Researcher: The site is a patch of aliphatic side chains on beta strands, bordered by loops and polar groups. A binder has to cover the greasy part without stranding those polar groups away from water. The target is bacterial translation initiation factor IF-1, and the binder is a nanobody, numbered sequentially rather than by an antibody scheme.

Target: MAKEAKIRVEGKVLKVNHDVYEVELPNKAIIMAHVSGQMRMNVIRILPGDTVVVEMSPYDLKRGRITYRK

Starting nanobody: EVQLLESGGGEVQPGGSLRLSCAASGFTFSNYWMSWYRQAPGKQREWVSVILEDGLTFYAESVKGRFTISRDNAKNTLYLQMSSLRAEDTAVYYCAKMGPNRGTRQVTPHPYWGQGTLVTVKP

The predicted pose of the binder on its target:
């Protein structure tokens, strides 16, 4: 697995649907993201309009993992 | 039609340097993430580096500190400066157009590949 090869970008949360977040990247592309296990354990809320950091695999750019809320 | 034409490969000694180039056409180059992948004989193609449309760069751990990706949007050209080359860097290197791209909601899940350029680092 390419765990060490991560692309990290900031994005803006547009929609929250259950545990899936639509995140708009600076280039206006929209990806589907889930929060990291650590953020879920810390009960961190993420709302539309929030700026988040998303980690993405270079092998699957349609999905990402939210690791930080700014 | 999208075209990606790699060049700059060749033979080098361990510790040597090479600069790869990729001439791109058929799409709005500045809107796309661009990347390098490589494939050694008998191995799966692996990611090397990516440069985003805004210039941010990311590297596979195996090449971090030795390789530098860059782009020249005015020339529609992607570069990979390789230094401190090792035998394990021997591979065909592929230029790749990848998403996400500016102005679309769709992300292409797989890169669009060039034909590749061979880099051989002598044992």
């Amino acid at each position: 697995m390419a765990k060490e090869a991560k692309i990290r970008v900031e994005g803006k949360v547009l929609k929250v649907n259950h545990d899936v977040y639509e995140v708009e990247l600076p280039n206006k592309a929209i990806i589907m993201a889930h929060v990291s296990g650590q953020m879920r354990m810390n009960v961190i809320r993420i709302l539309p309009g929030d700026t988040v950091v998303v980690e993405m695999s270079p092998y699957d750019l349609k999905r990402g993992r939210i690791t930080y809320r700014k | 039609e999208v075209q990606l034409l790699e060049s700059g490969g060749g033979e080098v000694q361990p510790g040597g340097s090479l600069r790869l180039s990729c001439a791109a056409s058929g799409f709005t180059f500045s809107n796309y993430w661009m990347s390098w992948y490589r494939q050694a004989p008998g191995k799966q193609r692996e990611w090397v580096s990516v440069i985003l449309e805004d210039g941010l760069t990311f590297y596979a751990e195996s090449v971090k500190g030795r390789f530098t990706i860059s782009r020249d949007n005015a020339k529609n050209t992607l570069y990979l400066q390789m230094s401190s080359l090792r035998a394990e860097d021997t591979a065909v290197y592929y230029c790749a157009k990848m998403g996400p791209n500016r102005g679309t909601r769709q992300v292409t899940p797989h890169p669009y590949w060039g034909q590749g350029t061979l880099v051989t680092v002598k044992p």

Modeller: Every structure and binding effect here comes from computation, not measurement. At the start, the binder's Trp33, Val50 and Phe58 gather around target Ile7, while its Met98 and Val107 meet target Leu61. Framework residues Tyr37 and Trp47 hydrogen bond to the target's Pro58 and Tyr59, respectively.

Researcher: The binder's Gly99, in CDR3, has no steady target contact. Does tryptophan in place of Gly99 compromise binding relative to the starting design, our incumbent?

Modeller: Yes, it is predicted to compromise it. The mutant has no reliable pose to inspect, but the loop may need glycine's small size or backbone freedom.

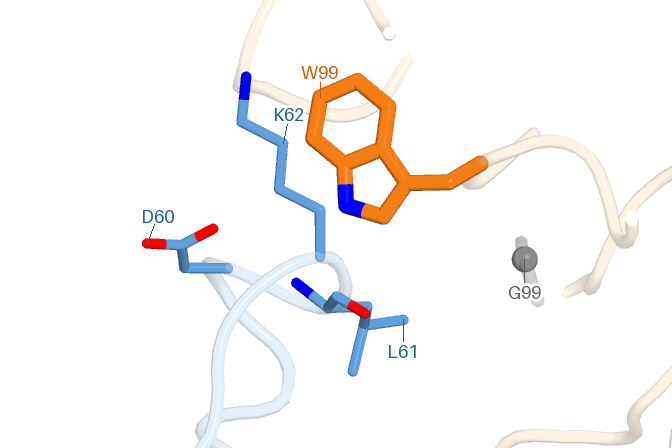
Tryptophan in place of Gly99, near target Asp60, Leu61 and Lys62, with the old residue gray, the new one orange and the target's residues blue. Throughout, dashed lines are the polar contacts of just the one model drawn; a bond that most other predictions lack is treated as absent in the text.

Researcher: Thr104, also in CDR3, likewise lacks a steady partner. Does phenylalanine in place of Thr104 make this binder stickier?

Modeller: No, it is modelled as less sticky, and its placement is uncertain. Threonine's branched side chain favors an extended backbone, which the loop might need here.

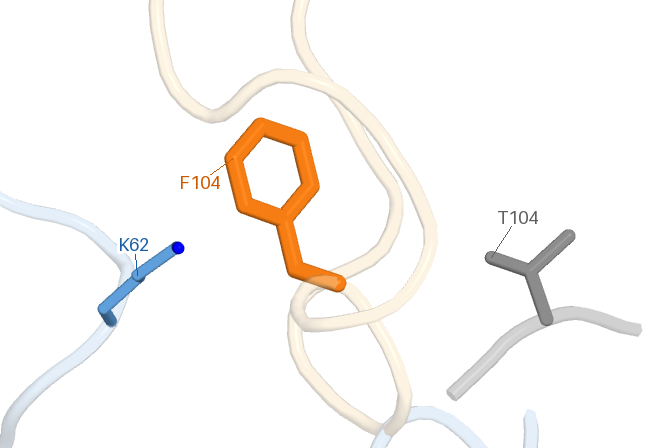
Phenylalanine in place of Thr104, overlaid on the incumbent's pose near target Lys62.

Researcher: Does binding survive arginine in place of that same Thr104 intact?

Modeller: No, predicted binding weakens, again without a trustworthy pose. An aromatic and a charged replacement both lose, so size or shape may matter more than charge.

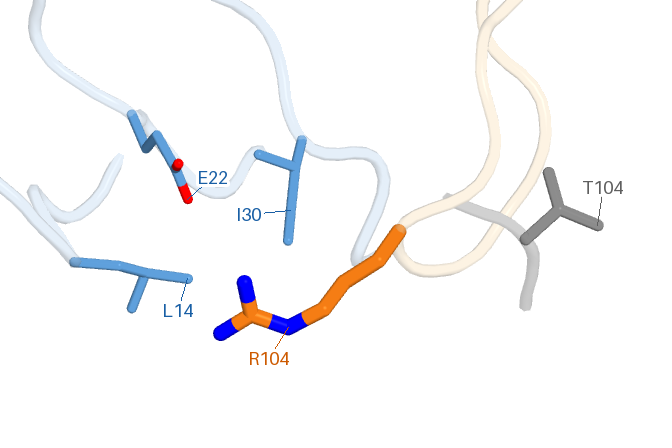
Arginine in place of Thr104, overlaid on the incumbent's pose near target Leu14, Glu22 and Ile30.

Researcher: Leu52 in CDR2 only grazes target Val9. Which direction does binding move with phenylalanine in place of Leu52?

Modeller: Downward, in the prediction. No new contacts can be assigned, but a light touch need not mean there is room for a rigid ring.

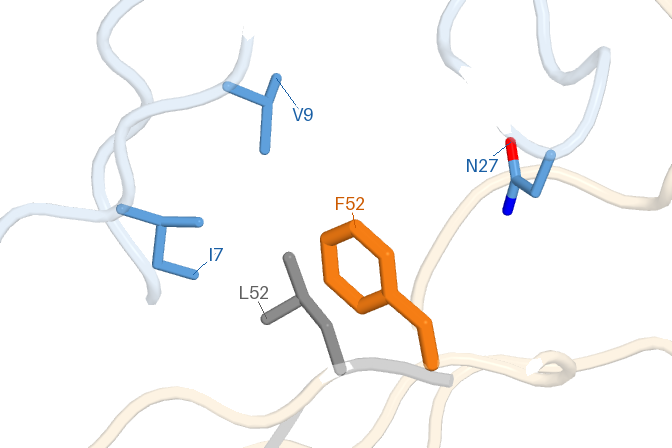
Phenylalanine in place of Leu52, near target Ile7, Val9 and Asn27.

Researcher: Val50 in CDR2 rests against target Ile7, while Gly99 has no regular partner. Do lysine in place of Val50 and glutamate in place of Gly99 together compromise binding?

Modeller: Yes, the pair is computed to compromise it, leaving the pose unresolved. Burying a charge against isoleucine could be costly, as could losing the glycine, and the two effects cannot be separated.

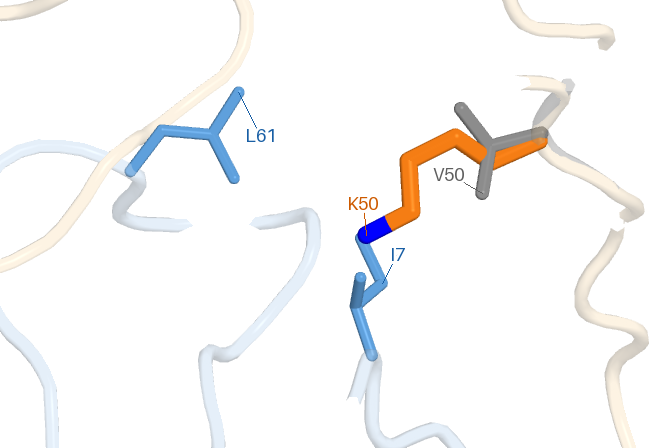
Lysine in place of Val50, overlaid on the incumbent's pose near target Ile7 and Leu61.

Researcher: Trp33 in CDR1 covers target Ile7, Leu25 and Met56, whereas Thr104 holds nothing steadily. Do valine in place of Trp33 and isoleucine in place of Thr104 make the binder stickier?

Modeller: No, it is expected to be less sticky, and no clear arrangement emerges. Valine probably cannot span the hydrophobic patch as tryptophan does, though either mutation could be responsible.

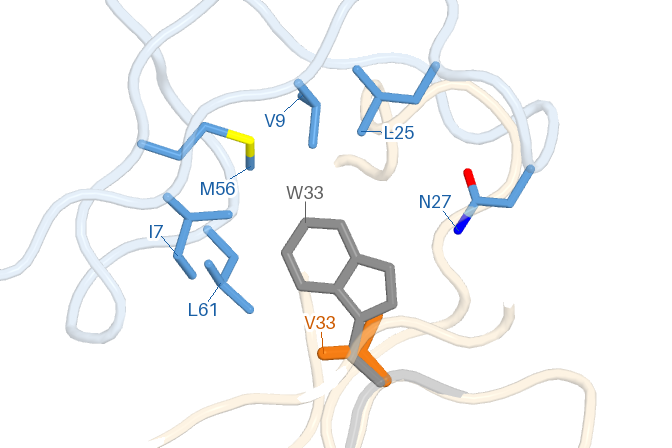
Valine in place of Trp33, overlaid on the incumbent's pose near target Ile7, Val9, Leu25, Asn27, Met56 and Leu61.

Researcher: Arg105 in CDR3 lies against target Ile30. Does binding survive glycine in place of Arg105 intact?

Modeller: No, it weakens in the model, and the pose is doubtful. Glycine removes the side chain available for packing and may also slacken the loop.

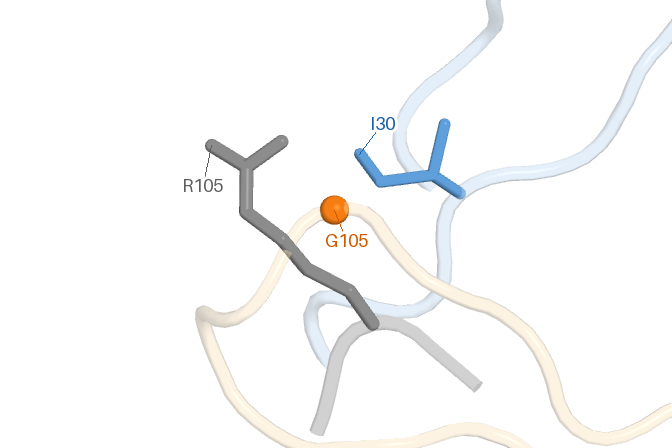
Glycine in place of Arg105, near target Ile30.

Researcher: Glu53 in CDR2 leans on target Asn27. Which way does binding move with leucine in place of Glu53?

Modeller: Downward, as computed, with no dependable geometry. Leucine cannot hydrogen bond through its side chain, so it is plausibly a poor neighbor for the asparagine's amide.

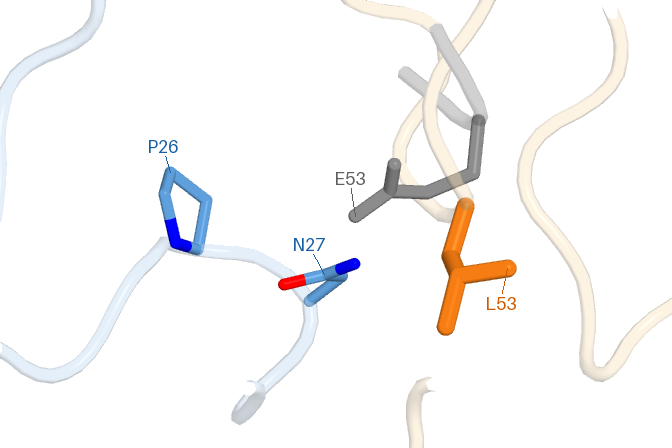
Leucine in place of Glu53, near target Pro26 and Asn27.

Researcher: Arg102 in CDR3 makes no lasting contact. Does isoleucine in place of Arg102 compromise binding relative to the incumbent?

Modeller: No, it roughly matches it in predicted binding. Ile102 brushes target Asn27 and Lys28, binder Met98 reaches target Pro58, and binder Thr104 forms a backbone hydrogen bond with target Ile30. The binder's Arg105 also comes near the target's Lys15, and that repulsion may offset the gains. The starting design remains the incumbent.

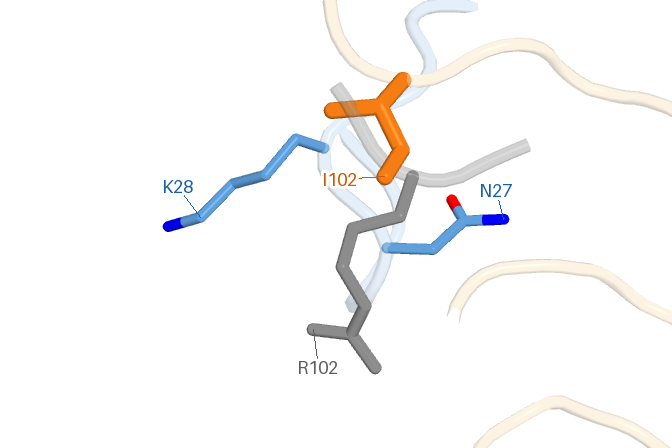
Isoleucine in place of Arg102, near target Asn27 and Lys28.

Researcher: Back to Leu52 and its glancing contact with target Val9. Does tyrosine in place of Leu52 make the binder stickier?

Modeller: No, less sticky by prediction, with no settled pose. Tyrosine and phenylalanine both lose, suggesting that aromatic bulk fits poorly here, with or without a hydroxyl.

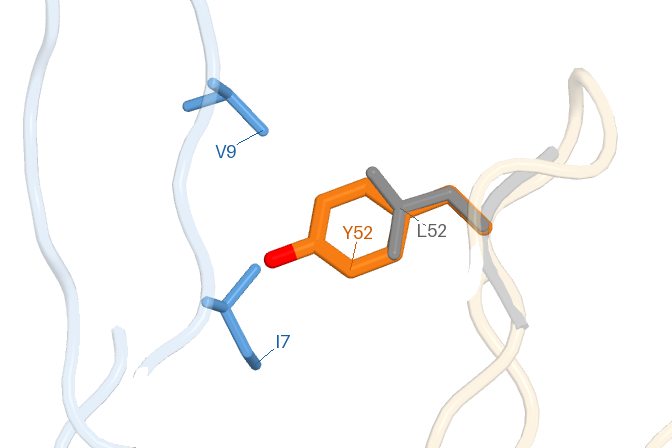
Tyrosine in place of Leu52, overlaid on the incumbent's pose near target Ile7 and Val9.

Researcher: Does binding survive serine in place of the binder's unengaged Arg102 intact?

Modeller: Yes, it is modelled as essentially intact. Serine finds no steady partner either, and binder Glu53 loses its contact with target Asn27 at no evident cost. The long, charged side chain seems dispensable, but the mutation is not kept.

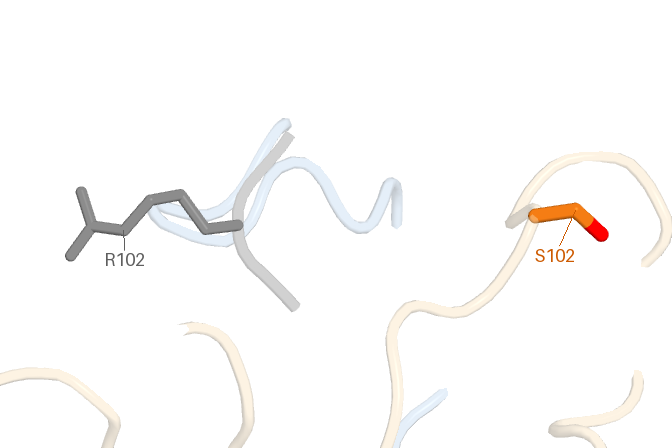
Serine in place of Arg102, with the incumbent overlaid on the new pose and no target residue close enough to draw.

Researcher: Which direction does binding move with phenylalanine in place of Trp33, the residue covering target Ile7, Leu25 and Met56?

Modeller: Downward, the prediction says, and the binder cannot be placed with confidence. This mutation comes alone, so it suggests that being aromatic is not enough and the patch needs tryptophan's broader ring system.

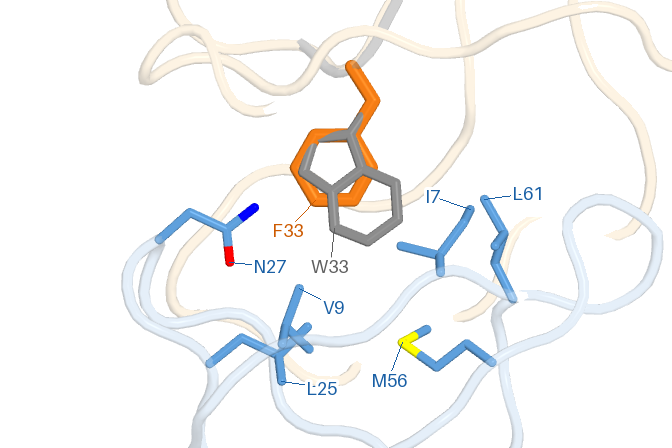
Phenylalanine in place of Trp33, overlaid on the incumbent's pose near target Ile7, Val9, Leu25, Asn27, Met56 and Leu61.

Researcher: Does glutamine in place of Arg102, which has no stable hold on the target, compromise binding?

Modeller: No, computed binding about matches the incumbent, which stays. Glutamine makes no steady contact either. With three different replacements all roughly neutral, this side chain appears to contribute little.

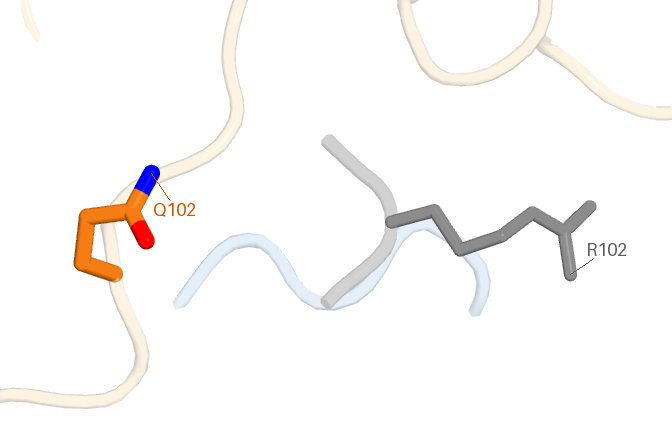
Glutamine in place of Arg102, with the incumbent overlaid on the new pose and no target residue close enough to draw.

Researcher: Phe58 in CDR2 sits against target Ile7 and Arg8. Does glutamine in place of Phe58 make the binder stickier?

Modeller: Yes, it is predicted to be stickier, and this mutant becomes the incumbent. Gln58 keeps both contacts and hydrogen bonds to the backbone of target Arg8, which phenylalanine's ring cannot do. That bond plausibly explains the gain, though other contacts shift too. Binder Met98 meets target Pro58, binder Arg102 meets target Asn27, and binder Thr104 pairs backbones with target Ile30, while binder Trp33 loses target Leu25.

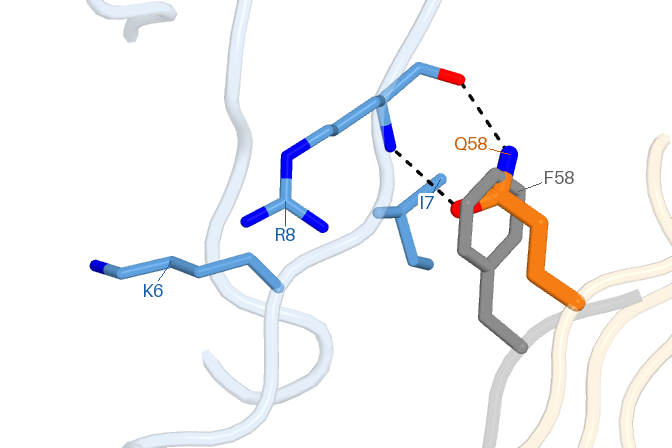
Glutamine in place of Phe58, near target Lys6, Ile7 and Arg8.

Researcher: In this incumbent, Glu53 touches target Asn27, and Pro100 in CDR3 lies on target Leu25, Ala29 and Ile31. Does binding survive aspartate in place of Glu53 together with leucine in place of Pro100?

Modeller: Yes, and modelled binding improves, so both mutations carry forward. Asp53 keeps the contact with target Asn27 and adds a hydrogen bond to it. Leu100 covers target Leu25 and Ala29 but not Ile31, and binder Trp33 regains target Leu25. The shorter acid may align better with the amide, and leucine may fit the greasy surface more freely than proline, but neither can be credited alone.

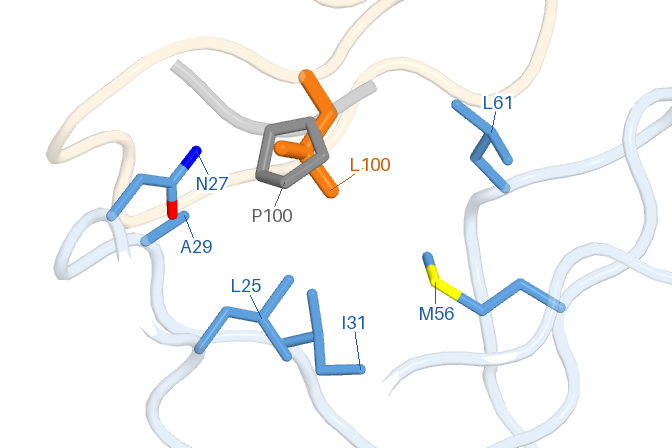
Leucine in place of Pro100, near target Leu25, Asn27, Ala29, Ile31, Met56 and Leu61.

Researcher: Asn101 in CDR3 just skims target Asn27 and Ala29. Which direction does binding move with glycine in place of Asn101?

Modeller: Upward, by prediction, making this mutant the incumbent. Gly101 skims the same residues, so its own contacts do not explain the result. Elsewhere, binder Leu100 reaches target Met56, and binder His110 hydrogen bonds to the backbone of target Tyr59. Glycine may permit a turn that seats the loop better.

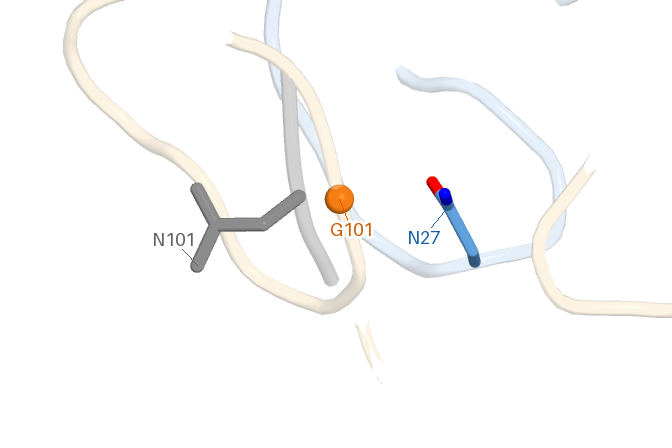
Glycine in place of Asn101, near target Asn27.

Researcher: Which design ranks best overall?

Modeller: The one carrying Asp53, Gln58, Leu100 and Gly101. Its predicted binding is far better than the start's, although confidence in its interface is only moderate.

Its sequence is: EVQLLESGGGEVQPGGSLRLSCAASGFTFSNYWMSWYRQAPGKQREWVSVILDDGLTQYAESVKGRFTISRDNAKNTLYLQMSSLRAEDTAVYYCAKMGLGRGTRQVTPHPYWGQGTLVTVKP

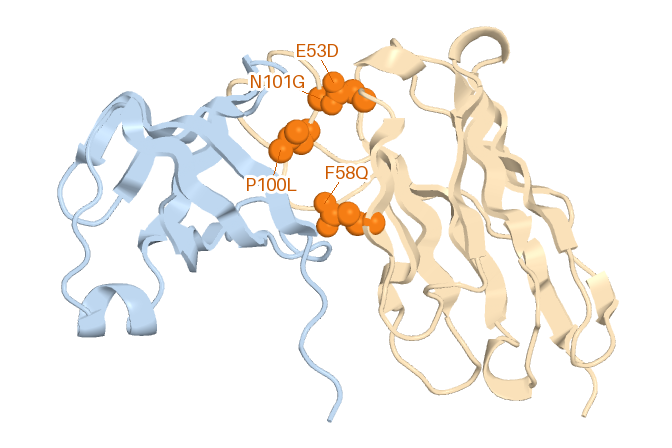
The whole final complex, with the target pale blue, the binder pale orange and the side chains that differ from the start as orange spheres.

Researcher: What does this target want from a binder?

Modeller: The predictions favor a hydrophobic center. The binder's broad Trp33 spans target Ile7, Val9, Leu25 and Met56, helped by aliphatic side chains at binder positions 50 and 100, while its Met98 and Val107 cover target Leu61. The framework aromatics Tyr37 and Trp47 hold the target loop at Pro58 and Tyr59, though no mutant tests them.

Around that center they favor hydrogen bonds: an amide at binder position 58 for the backbone of target Arg8, and probably a short acid at 53 for target Asn27. They also favor glycine at 99 and 101, in a CDR3 whose Gly103, Thr104 and Pro109 pair backbones with target Asn27, Ile30 and Leu61, respectively. Binder position 102 tolerates varied chemistry.

In the binder, they argue against shrinking Trp33, putting aromatic rings at 52, adding bulk at 99 or 104, making 53 greasy or reducing Arg105 to glycine. A charge at position 50 is suspect too, though that rests on a double mutant.